The target was an EfeO-type cupredoxin-like domain-containing protein from Azospirillum.

Target sequence: MSAAASPTLAGDDPSFIIEFNDGTMSPQRLEVPADTRFELRLVNKGRTPAEFESLPLRKEKVLAPESESFMVIKGLDPGEYPFFDDFHPEAPPAVLVAK

Starting nanobody, numbered sequentially rather than by an antibody scheme: QVQLQESGGGLVAAGGSLRLSCAASGNIDLIRALGWYRQAPGKERELVASIIDDDLISYADSVKGRFTISRDNAKNTVYLAMASLKPEDTAVYYCAAILPRYYRGRRVPNAGYIYWGQGTQVTVSS

Predicted structure:
């Protein structure tokens, strides 16, 4: 499901998808399990670069146009973890919500 | 402000090669991504190749294995080496430069803005 952010299983870890498209990020609010290792799949459908960047997670990943990547997130304390796309300043930031 | 000037286009027979150049000037220290796009008559502009942070390179599927993007930071120039050219590669080729929201801990003015060159025509005869 390339268009929707939903959990999928990838190997042993739960997996969640974030899509970037030339200044949009979907979903704007992504719920993930707290205290649990999981995979984030990052999909750039746009014709310009994108970047997942989160200061509280201390994570960033640059995405070439029309590309995919992933990262593994080790267990998060419950809370909200904002992220933004450094290549598209007009895009509203999105948030990971660990519960 | 960034200014981009393409060169190296022309007429070439199918199977031939060309190298496009894009010279960048102005506030070039703020450029994080450079790319080549092309537009054939009656079609939308499409991505051909990009280079981000001087190391993350991507190509459109239609050109993989035939085209190579590279950058010479000393000359502030990005190149597109084109080999095994086909008639469907006929288009105006545009250089693009993209500035991020933040670069080296600083907010970049007009971040996310794409600067375009004027284009250079590539025509591949069958």
């Amino acid at each position: 499901m390339s268009a929707a952010a939903s959990p999928t299983l990838a190997g042993d870890d739960p997996s969640f998808i974030i899509e970037f498209n030339d200044g949009t990020m979907s979903p704007q609010r992504l719920e993930v399990p707290a205290d649990t290792r999981f995979e984030l799949r990052l999909v750039n459908k746009g014709r310009t670069p994108a970047e997942f960047e989160s200061l509280p997670l201390r994570k960033e990943k640059v995405l070439a146009p029309e590309s995919e990547s992933f990262m593994v997130i080790k267990g998060l304390d419950p809370g909200e973890y904002p992220f933004f796309d450094d290549f598209h300043p007009e895009a509203p930031p999105a948030v990971l919500v660990a519960k | 402000q960034v200014q981009l000037q393409e060169s190296g286009g022309g007429l070439v027979a199918a199977g031939g090669s060309l190298r496009l150049s894009c010279a960048a000037s102005g506030n070039i220290d703020l450029i994080r991504a450079l790319g080549w796009y092309r537009q054939a008559p009656g079609k939308e502009r499409e991505l051909v190749a990009s280079i981000i942070d001087d190391d993350l390179i991507s190509y459109a599927d239609s050109v993989k294995g035939r085209f190579t993007i590279s950058r010479d930071n000393a000359k502030n120039t990005v190149y597109l080496a084109m080999a095994s050219l086909k008639p469907e590669d006929t288009a105006v080729y545009y250089c693009a430069a993209i500035l991020p929201r933040y670069y080296r801990g600083r907010r970049v003015p007009n971040a996310g803005y794409i600067y375009w060159g004027q284009g250079t025509q590539v025509t591949v005869s069958s």

All structures and effects on binding were computed, and none was measured experimentally.

The first trial made the replacement R32Y in the binder's CDR1, where Arg32 formed salt bridges with target Glu51 and Asp86 and lay against Phe87. The prediction was that R32Y, if tested, should come out far behind the parent sequence. No reliable binding geometry emerged, probably because tyrosine could not supply the positive charge that paired with the two carboxylates.

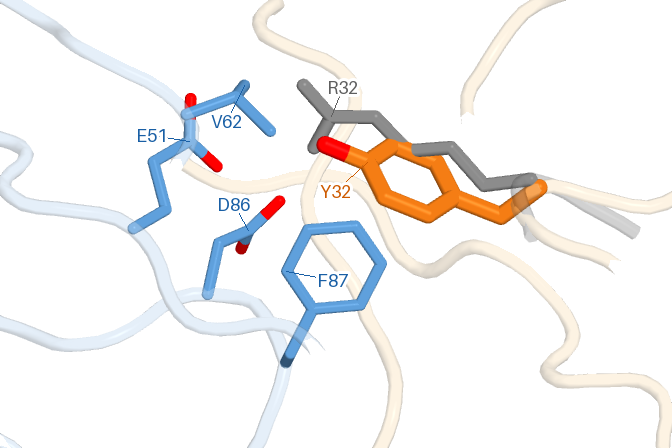
R32Y is overlaid on the parent pose, with the old side chain gray, the new one orange, and target Glu51, Asp86 and Phe87 blue. Throughout, dashed lines are the polar contacts of just the one model drawn; the description keeps to bonds found in a majority of the models.

In CDR3, Y102R replaced a tyrosine whose backbone formed a hydrogen bond with target Asp86. Following this replacement, the binder was predicted to bind about as strongly as before. Arginine kept the bond, as a main-chain interaction would allow, but gained no salt bridge, and binder Pro100 lost contact with target Asp86. The parent sequence was retained.

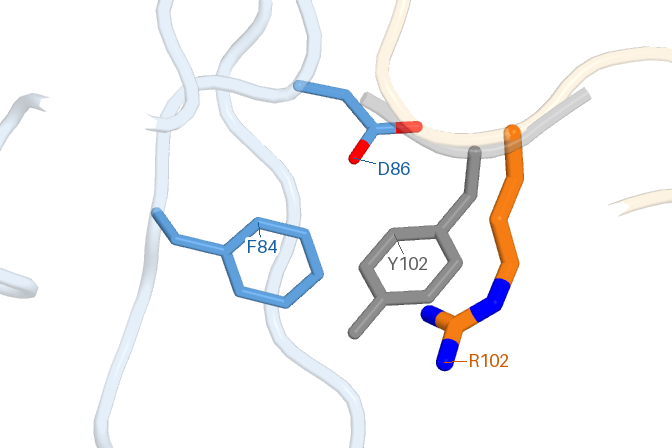
Y102R is shown beside target Phe84 and Asp86.

The next trial combined L56I and Y103P. Leu56 in CDR2 rested against target Val62 and Ala64, while Tyr103 in CDR3 had no persistent partner. Per the model, the pair probably left recognition intact, and it was not adopted. Binder Ile56 kept only the Val62 contact, and binder Ser50 parted from target Pro65, suggesting some tolerance in this patch.

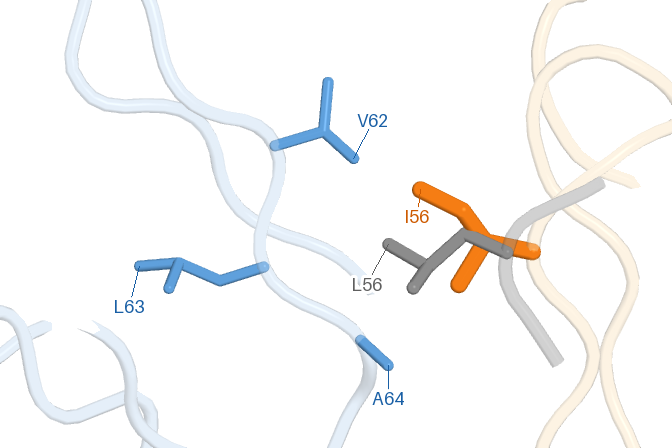
L56I is shown with target Val62, Leu63 and Ala64.

S58D and Y102V together altered Ser58 in CDR2, which grazed target Ala64 and Pro65, and binder Tyr102, with its backbone bond to Asp86. With these replacements, predicted affinity fell sharply, and the binder could not be placed with confidence. A carboxylate beside nonpolar residues may have been costly, or valine may have distorted CDR3, but the two effects were not separated.

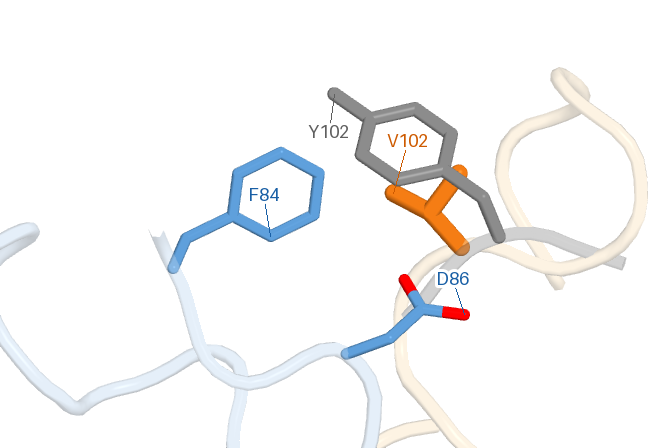
Y102V is overlaid on the parent pose near target Phe84 and Asp86.

I98V shortened a CDR3 side chain that packed against target Thr48 and Pro49. In the model, this variant engaged the target less strongly than the parent sequence did. Its binding geometry was uncertain, but removing a methyl group plausibly loosened the fit against this target loop.

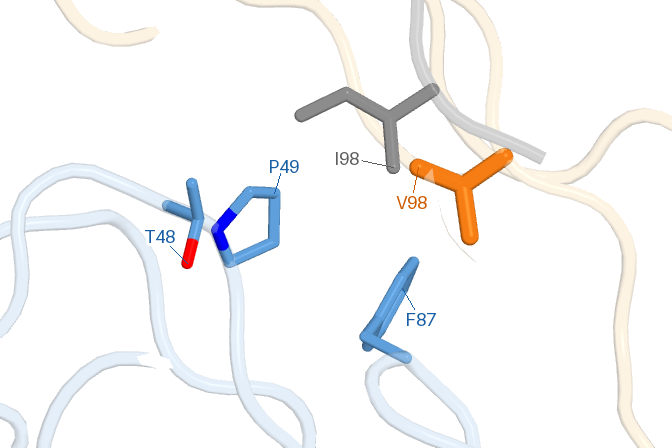
I98V is shown with target Thr48, Pro49 and Phe87.

S58Y changed only the binder serine that brushed target Ala64 and Pro65. If tested, this variant was expected to come out behind the parent sequence. The model settled on no dependable arrangement. Together with the earlier aspartate trial, this suggested that a small, neutral residue suited the position.

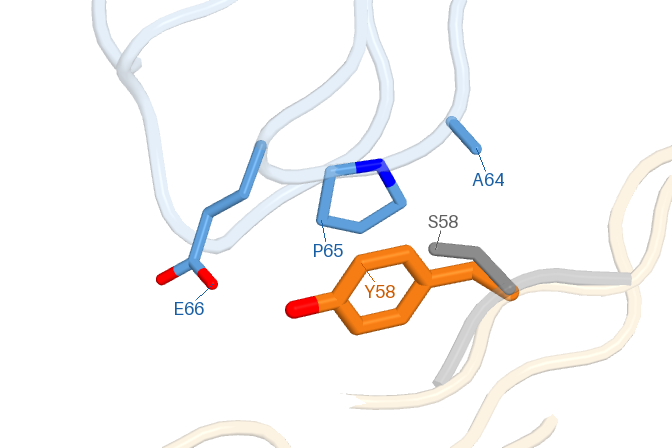
S58Y is overlaid on the parent pose beside target Ala64, Pro65 and Glu66.

L56Y was then paired with P100N. Binder Leu56 had covered target Val62 and Ala64, and Pro100 in CDR3 had leaned on Asp86. Following these replacements, predicted binding was much weaker, and no convincing complex formed. The tyrosine ring may have been too bulky for a site that accepted leucine or isoleucine, although the asparagine could also have contributed.

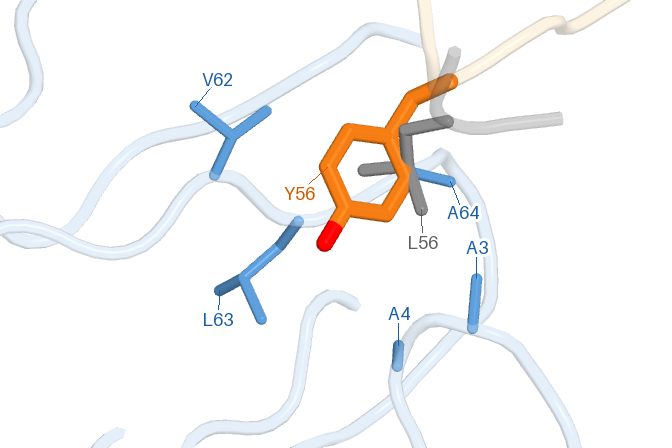
L56Y is shown with target Ala3, Ala4, Val62, Leu63 and Ala64.

I98M put a longer, unbranched side chain in place of the isoleucine resting on target Thr48 and Pro49. Per the model, it probably enhanced recognition. Met98 kept both contacts and reached target Phe87, which binder Ala33 now also met, while binder Pro100 left Asp86. Methionine's reach and flexibility apparently let it span two target loops. I98M entered the parent sequence.

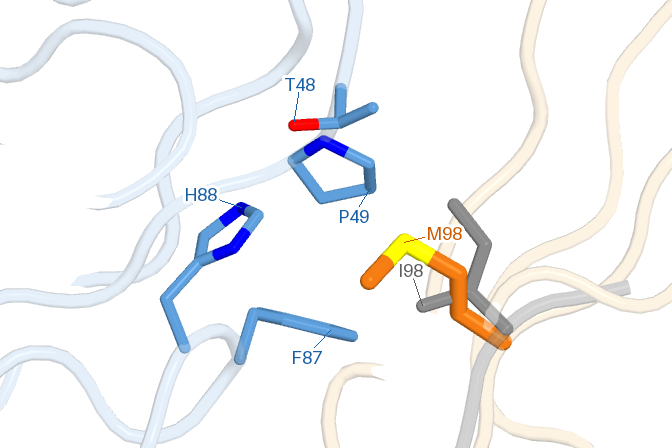
I98M is shown among target Thr48, Pro49, Phe87 and His88.

I114L exchanged a CDR3 isoleucine, lightly in contact with target Thr48, for its isomer. With this replacement, computed affinity fell. Leucine made the same glancing contact, so the contacts did not explain the loss.

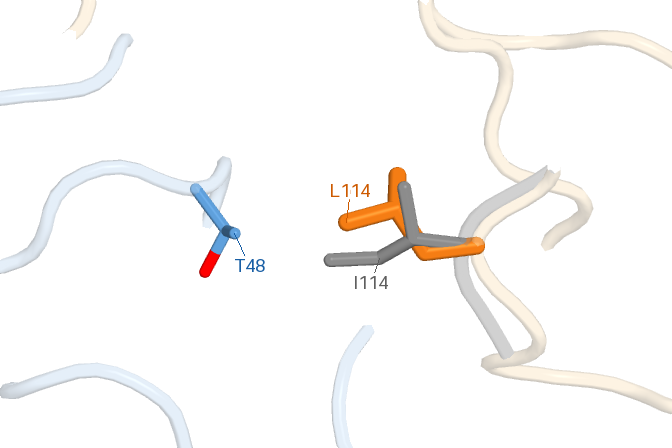
I114L is shown next to target Thr48.

M98R introduced a charge where binder Met98 lay against target Thr48, Pro49 and Phe87. This variant was predicted to engage the target far less strongly than the parent sequence did, and its placement was unresolved. Arginine is also long and flexible, but stripping water from its charged group in a largely nonpolar site was probably costly.

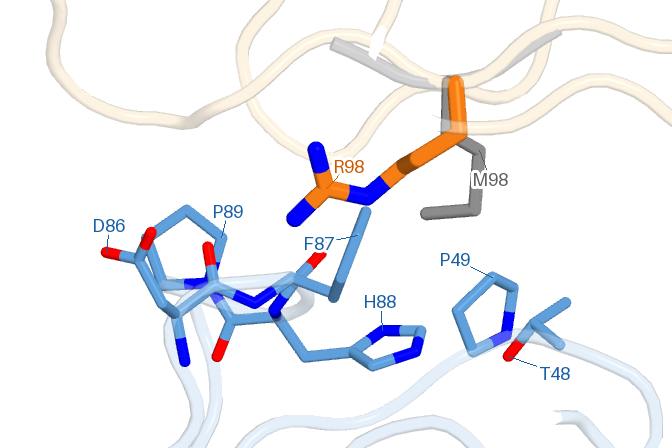
M98R is overlaid on the parent pose among target Thr48, Pro49, Asp86 and Phe87.

D29F and A33Y were made together in CDR1, where Asp29 had no lasting target contact and Ala33 touched target Phe87. If tested, the pair was expected to come out ahead of the parent sequence. Tyr33 spread across target Pro49, Pro65 and Phe87, whereas Phe29 found no steady partner, and binder Ser50 lost its contact with Pro65. Aromatic rings pack well against proline, which offered a plausible explanation, although neither replacement was tried alone. Both were carried forward.

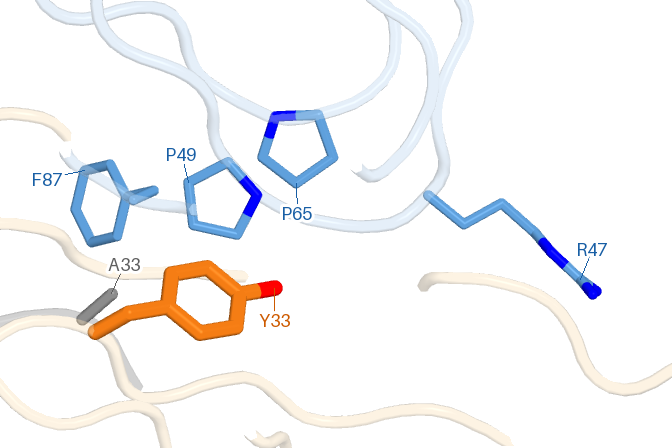
A33Y is shown with target Arg47, Pro49, Pro65 and Phe87.

Y33A and I52Y removed the ring lying on target Pro49, Pro65 and Phe87 and added one in CDR2, where Ile52 contacted target Pro49, Val62, Ala64 and Phe87. Following this exchange, the binder was predicted to bind far more weakly. No trustworthy pose remained. Lost packing at binder position 33, crowding at 52, or both could have been responsible.

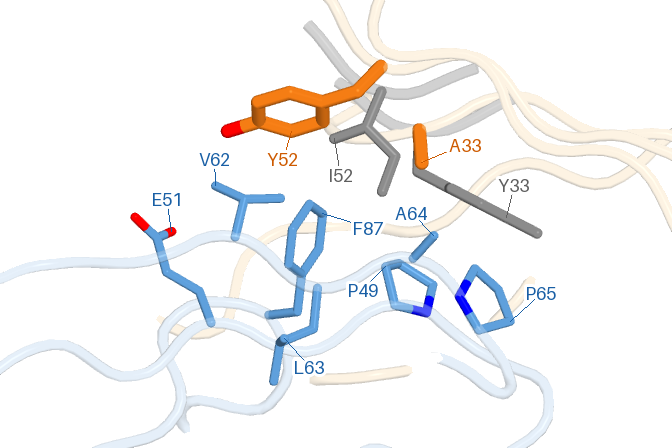
I52Y and Y33A are overlaid on the parent pose near target Pro49, Val62, Ala64, Pro65 and Phe87.

R32S and Y33L changed adjacent binder residues: the arginine paired with target Glu51 and Asp86, and the tyrosine covering Pro49 and Pro65. Both also touched Phe87. Per the model, the replacements probably impaired recognition severely. The complex was poorly defined, consistent with serine's inability to form salt bridges, though losing the aromatic ring may have added to the effect.

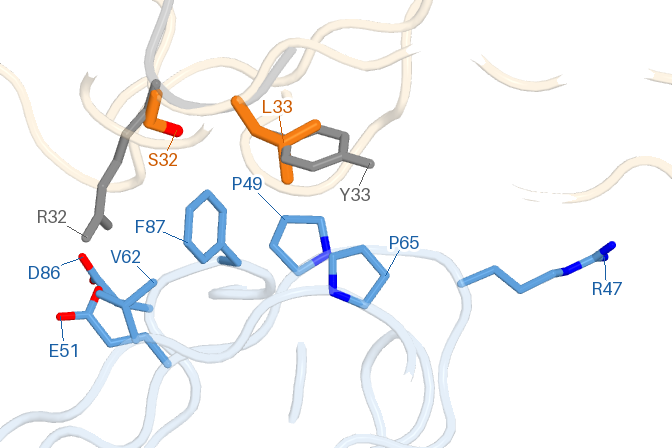
Y33L and R32S are overlaid on the parent pose near target Pro49, Glu51, Pro65, Asp86 and Phe87.

P100S replaced a CDR3 proline that by then had no stable target contact. With this replacement, predicted affinity rose. Serine had no steady partner either, but binder Ile114 now settled against target Thr48. Relieving proline's backbone constraint may have let the loop seat better, although the contacts did not establish this. P100S joined the parent sequence.

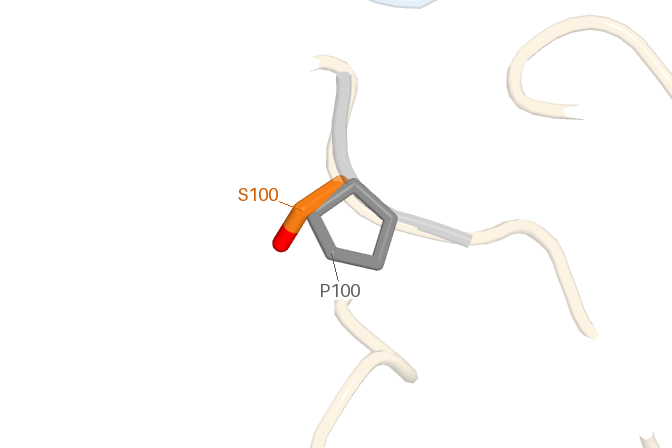
P100S is shown with no target residue close enough to be drawn.

M98Y and G112Y placed two tyrosines in CDR3. Met98 had packed against target Thr48, Pro49 and Phe87, and Gly112 had skimmed Phe87, Pro89 and Glu90. The modeled variant engaged the target far less strongly than the parent sequence did. Tyr98 kept methionine's partners and added target His88, while Tyr112 made no consistent contact. However, binder Tyr33, Tyr37 and Ile52 lost their packing against target Phe87, Arg47 and Pro49, respectively. The bulk of one or both rings probably disturbed the surrounding fit.

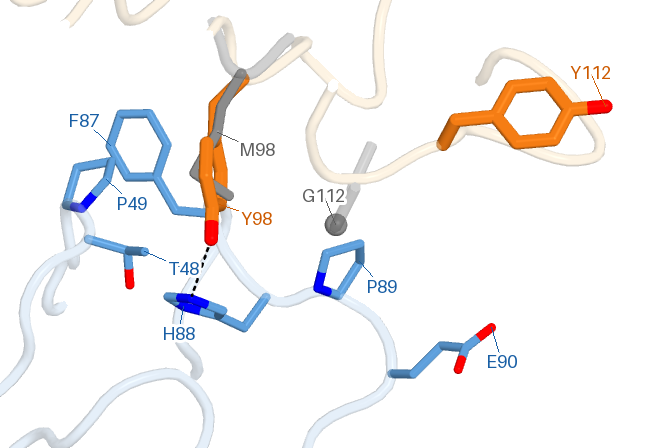
M98Y and G112Y are shown with target Thr48, Pro49, Phe87, His88, Pro89 and Glu90.

R32M put a long, neutral side chain in place of the arginine that bridged target Glu51 and Asp86 and rested on Phe87. If tested, it was expected to come out far behind the parent sequence. Met32 still touched Phe87, but both salt bridges were gone. Binder Arg101 picked up target Glu51 while leaving Phe84, and binder Tyr33 and Ile52 both lost Phe87. As the tyrosine and serine variants had suggested, this position seemed to need the charge.

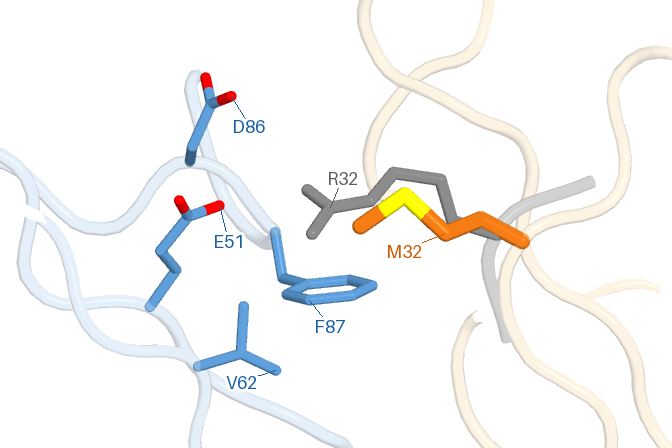
R32M is shown with target Glu51, Val62, Asp86 and Phe87.

I52V trimmed the binder isoleucine that touched target Pro49, Val62, Ala64 and Phe87. Per the model, it probably left recognition intact. Val52 kept only Val62 and Phe87, and binder Tyr33 lost its own contact with Phe87, so some of this packing appeared dispensable. The parent sequence kept isoleucine.

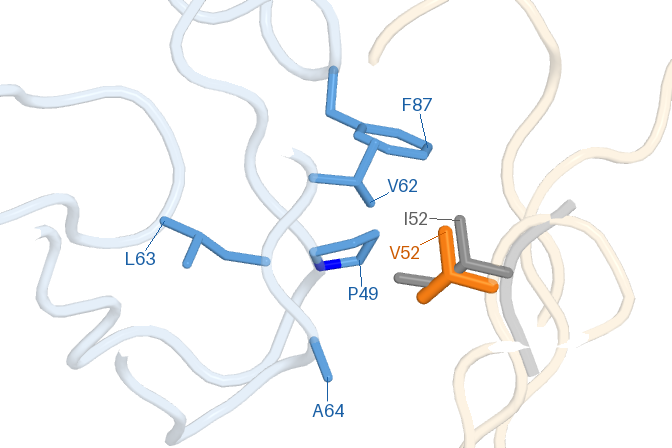
I52V is shown with target Pro49, Val62, Ala64 and Phe87.

A111T enlarged a CDR3 alanine that sat against target Pro89. With this replacement, computed affinity fell. Threonine only grazed Pro89, perhaps because its branched, partly polar side chain could not nestle as closely as a methyl group.

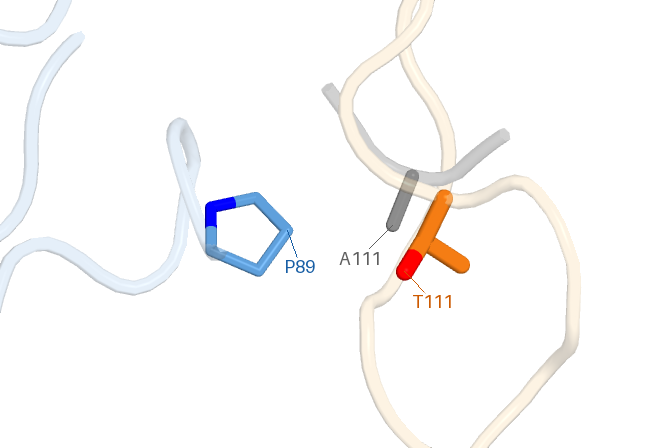
A111T is shown beside target Pro89.

The best design overall carried D29F, A33Y, I98M and P100S. It was predicted to bind far better than the starting nanobody, and its interface was modeled with confidence.

Final sequence: QVQLQESGGGLVAAGGSLRLSCAASGNIFLIRYLGWYRQAPGKERELVASIIDDDLISYADSVKGRFTISRDNAKNTVYLAMASLKPEDTAVYYCAAMLSRYYRGRRVPNAGYIYWGQGTQVTVSS

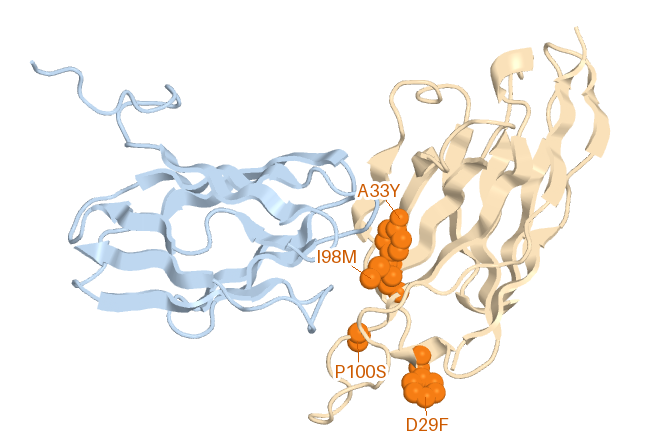
The final complex is shown with the target pale blue, the binder pale orange, and the side chains that differ from the start as orange spheres.

Taken together, the predictions favored a binder that paired charge with the target's acidic residues and fitted closely around its Pro49, Pro65 and Phe87. Binder Arg32 supplied the salt bridges to Glu51 and Asp86, and a flexible, nonpolar methionine at position 98 spanned Thr48, Pro49 and Phe87. Tyrosine at position 33, favored in company with Phe29, covered both prolines. Medium-sized aliphatic residues suited binder positions 52 and 56, small residues suited 58 and 111, serine was preferred to proline at 100, and isoleucine to leucine at 114. In the final model, binder Arg101 added a salt bridge to target Asp86, framework residues Tyr37, Glu44 and Arg45 held target Arg47, and framework Leu47 met Pro65, though none of these was varied. The predictions argued against removing the charge at position 32 or placing a shorter or charged residue at 98. Less certainly, because those replacements came in pairs, they also disfavored large rings at positions 52, 56, 98 and 112.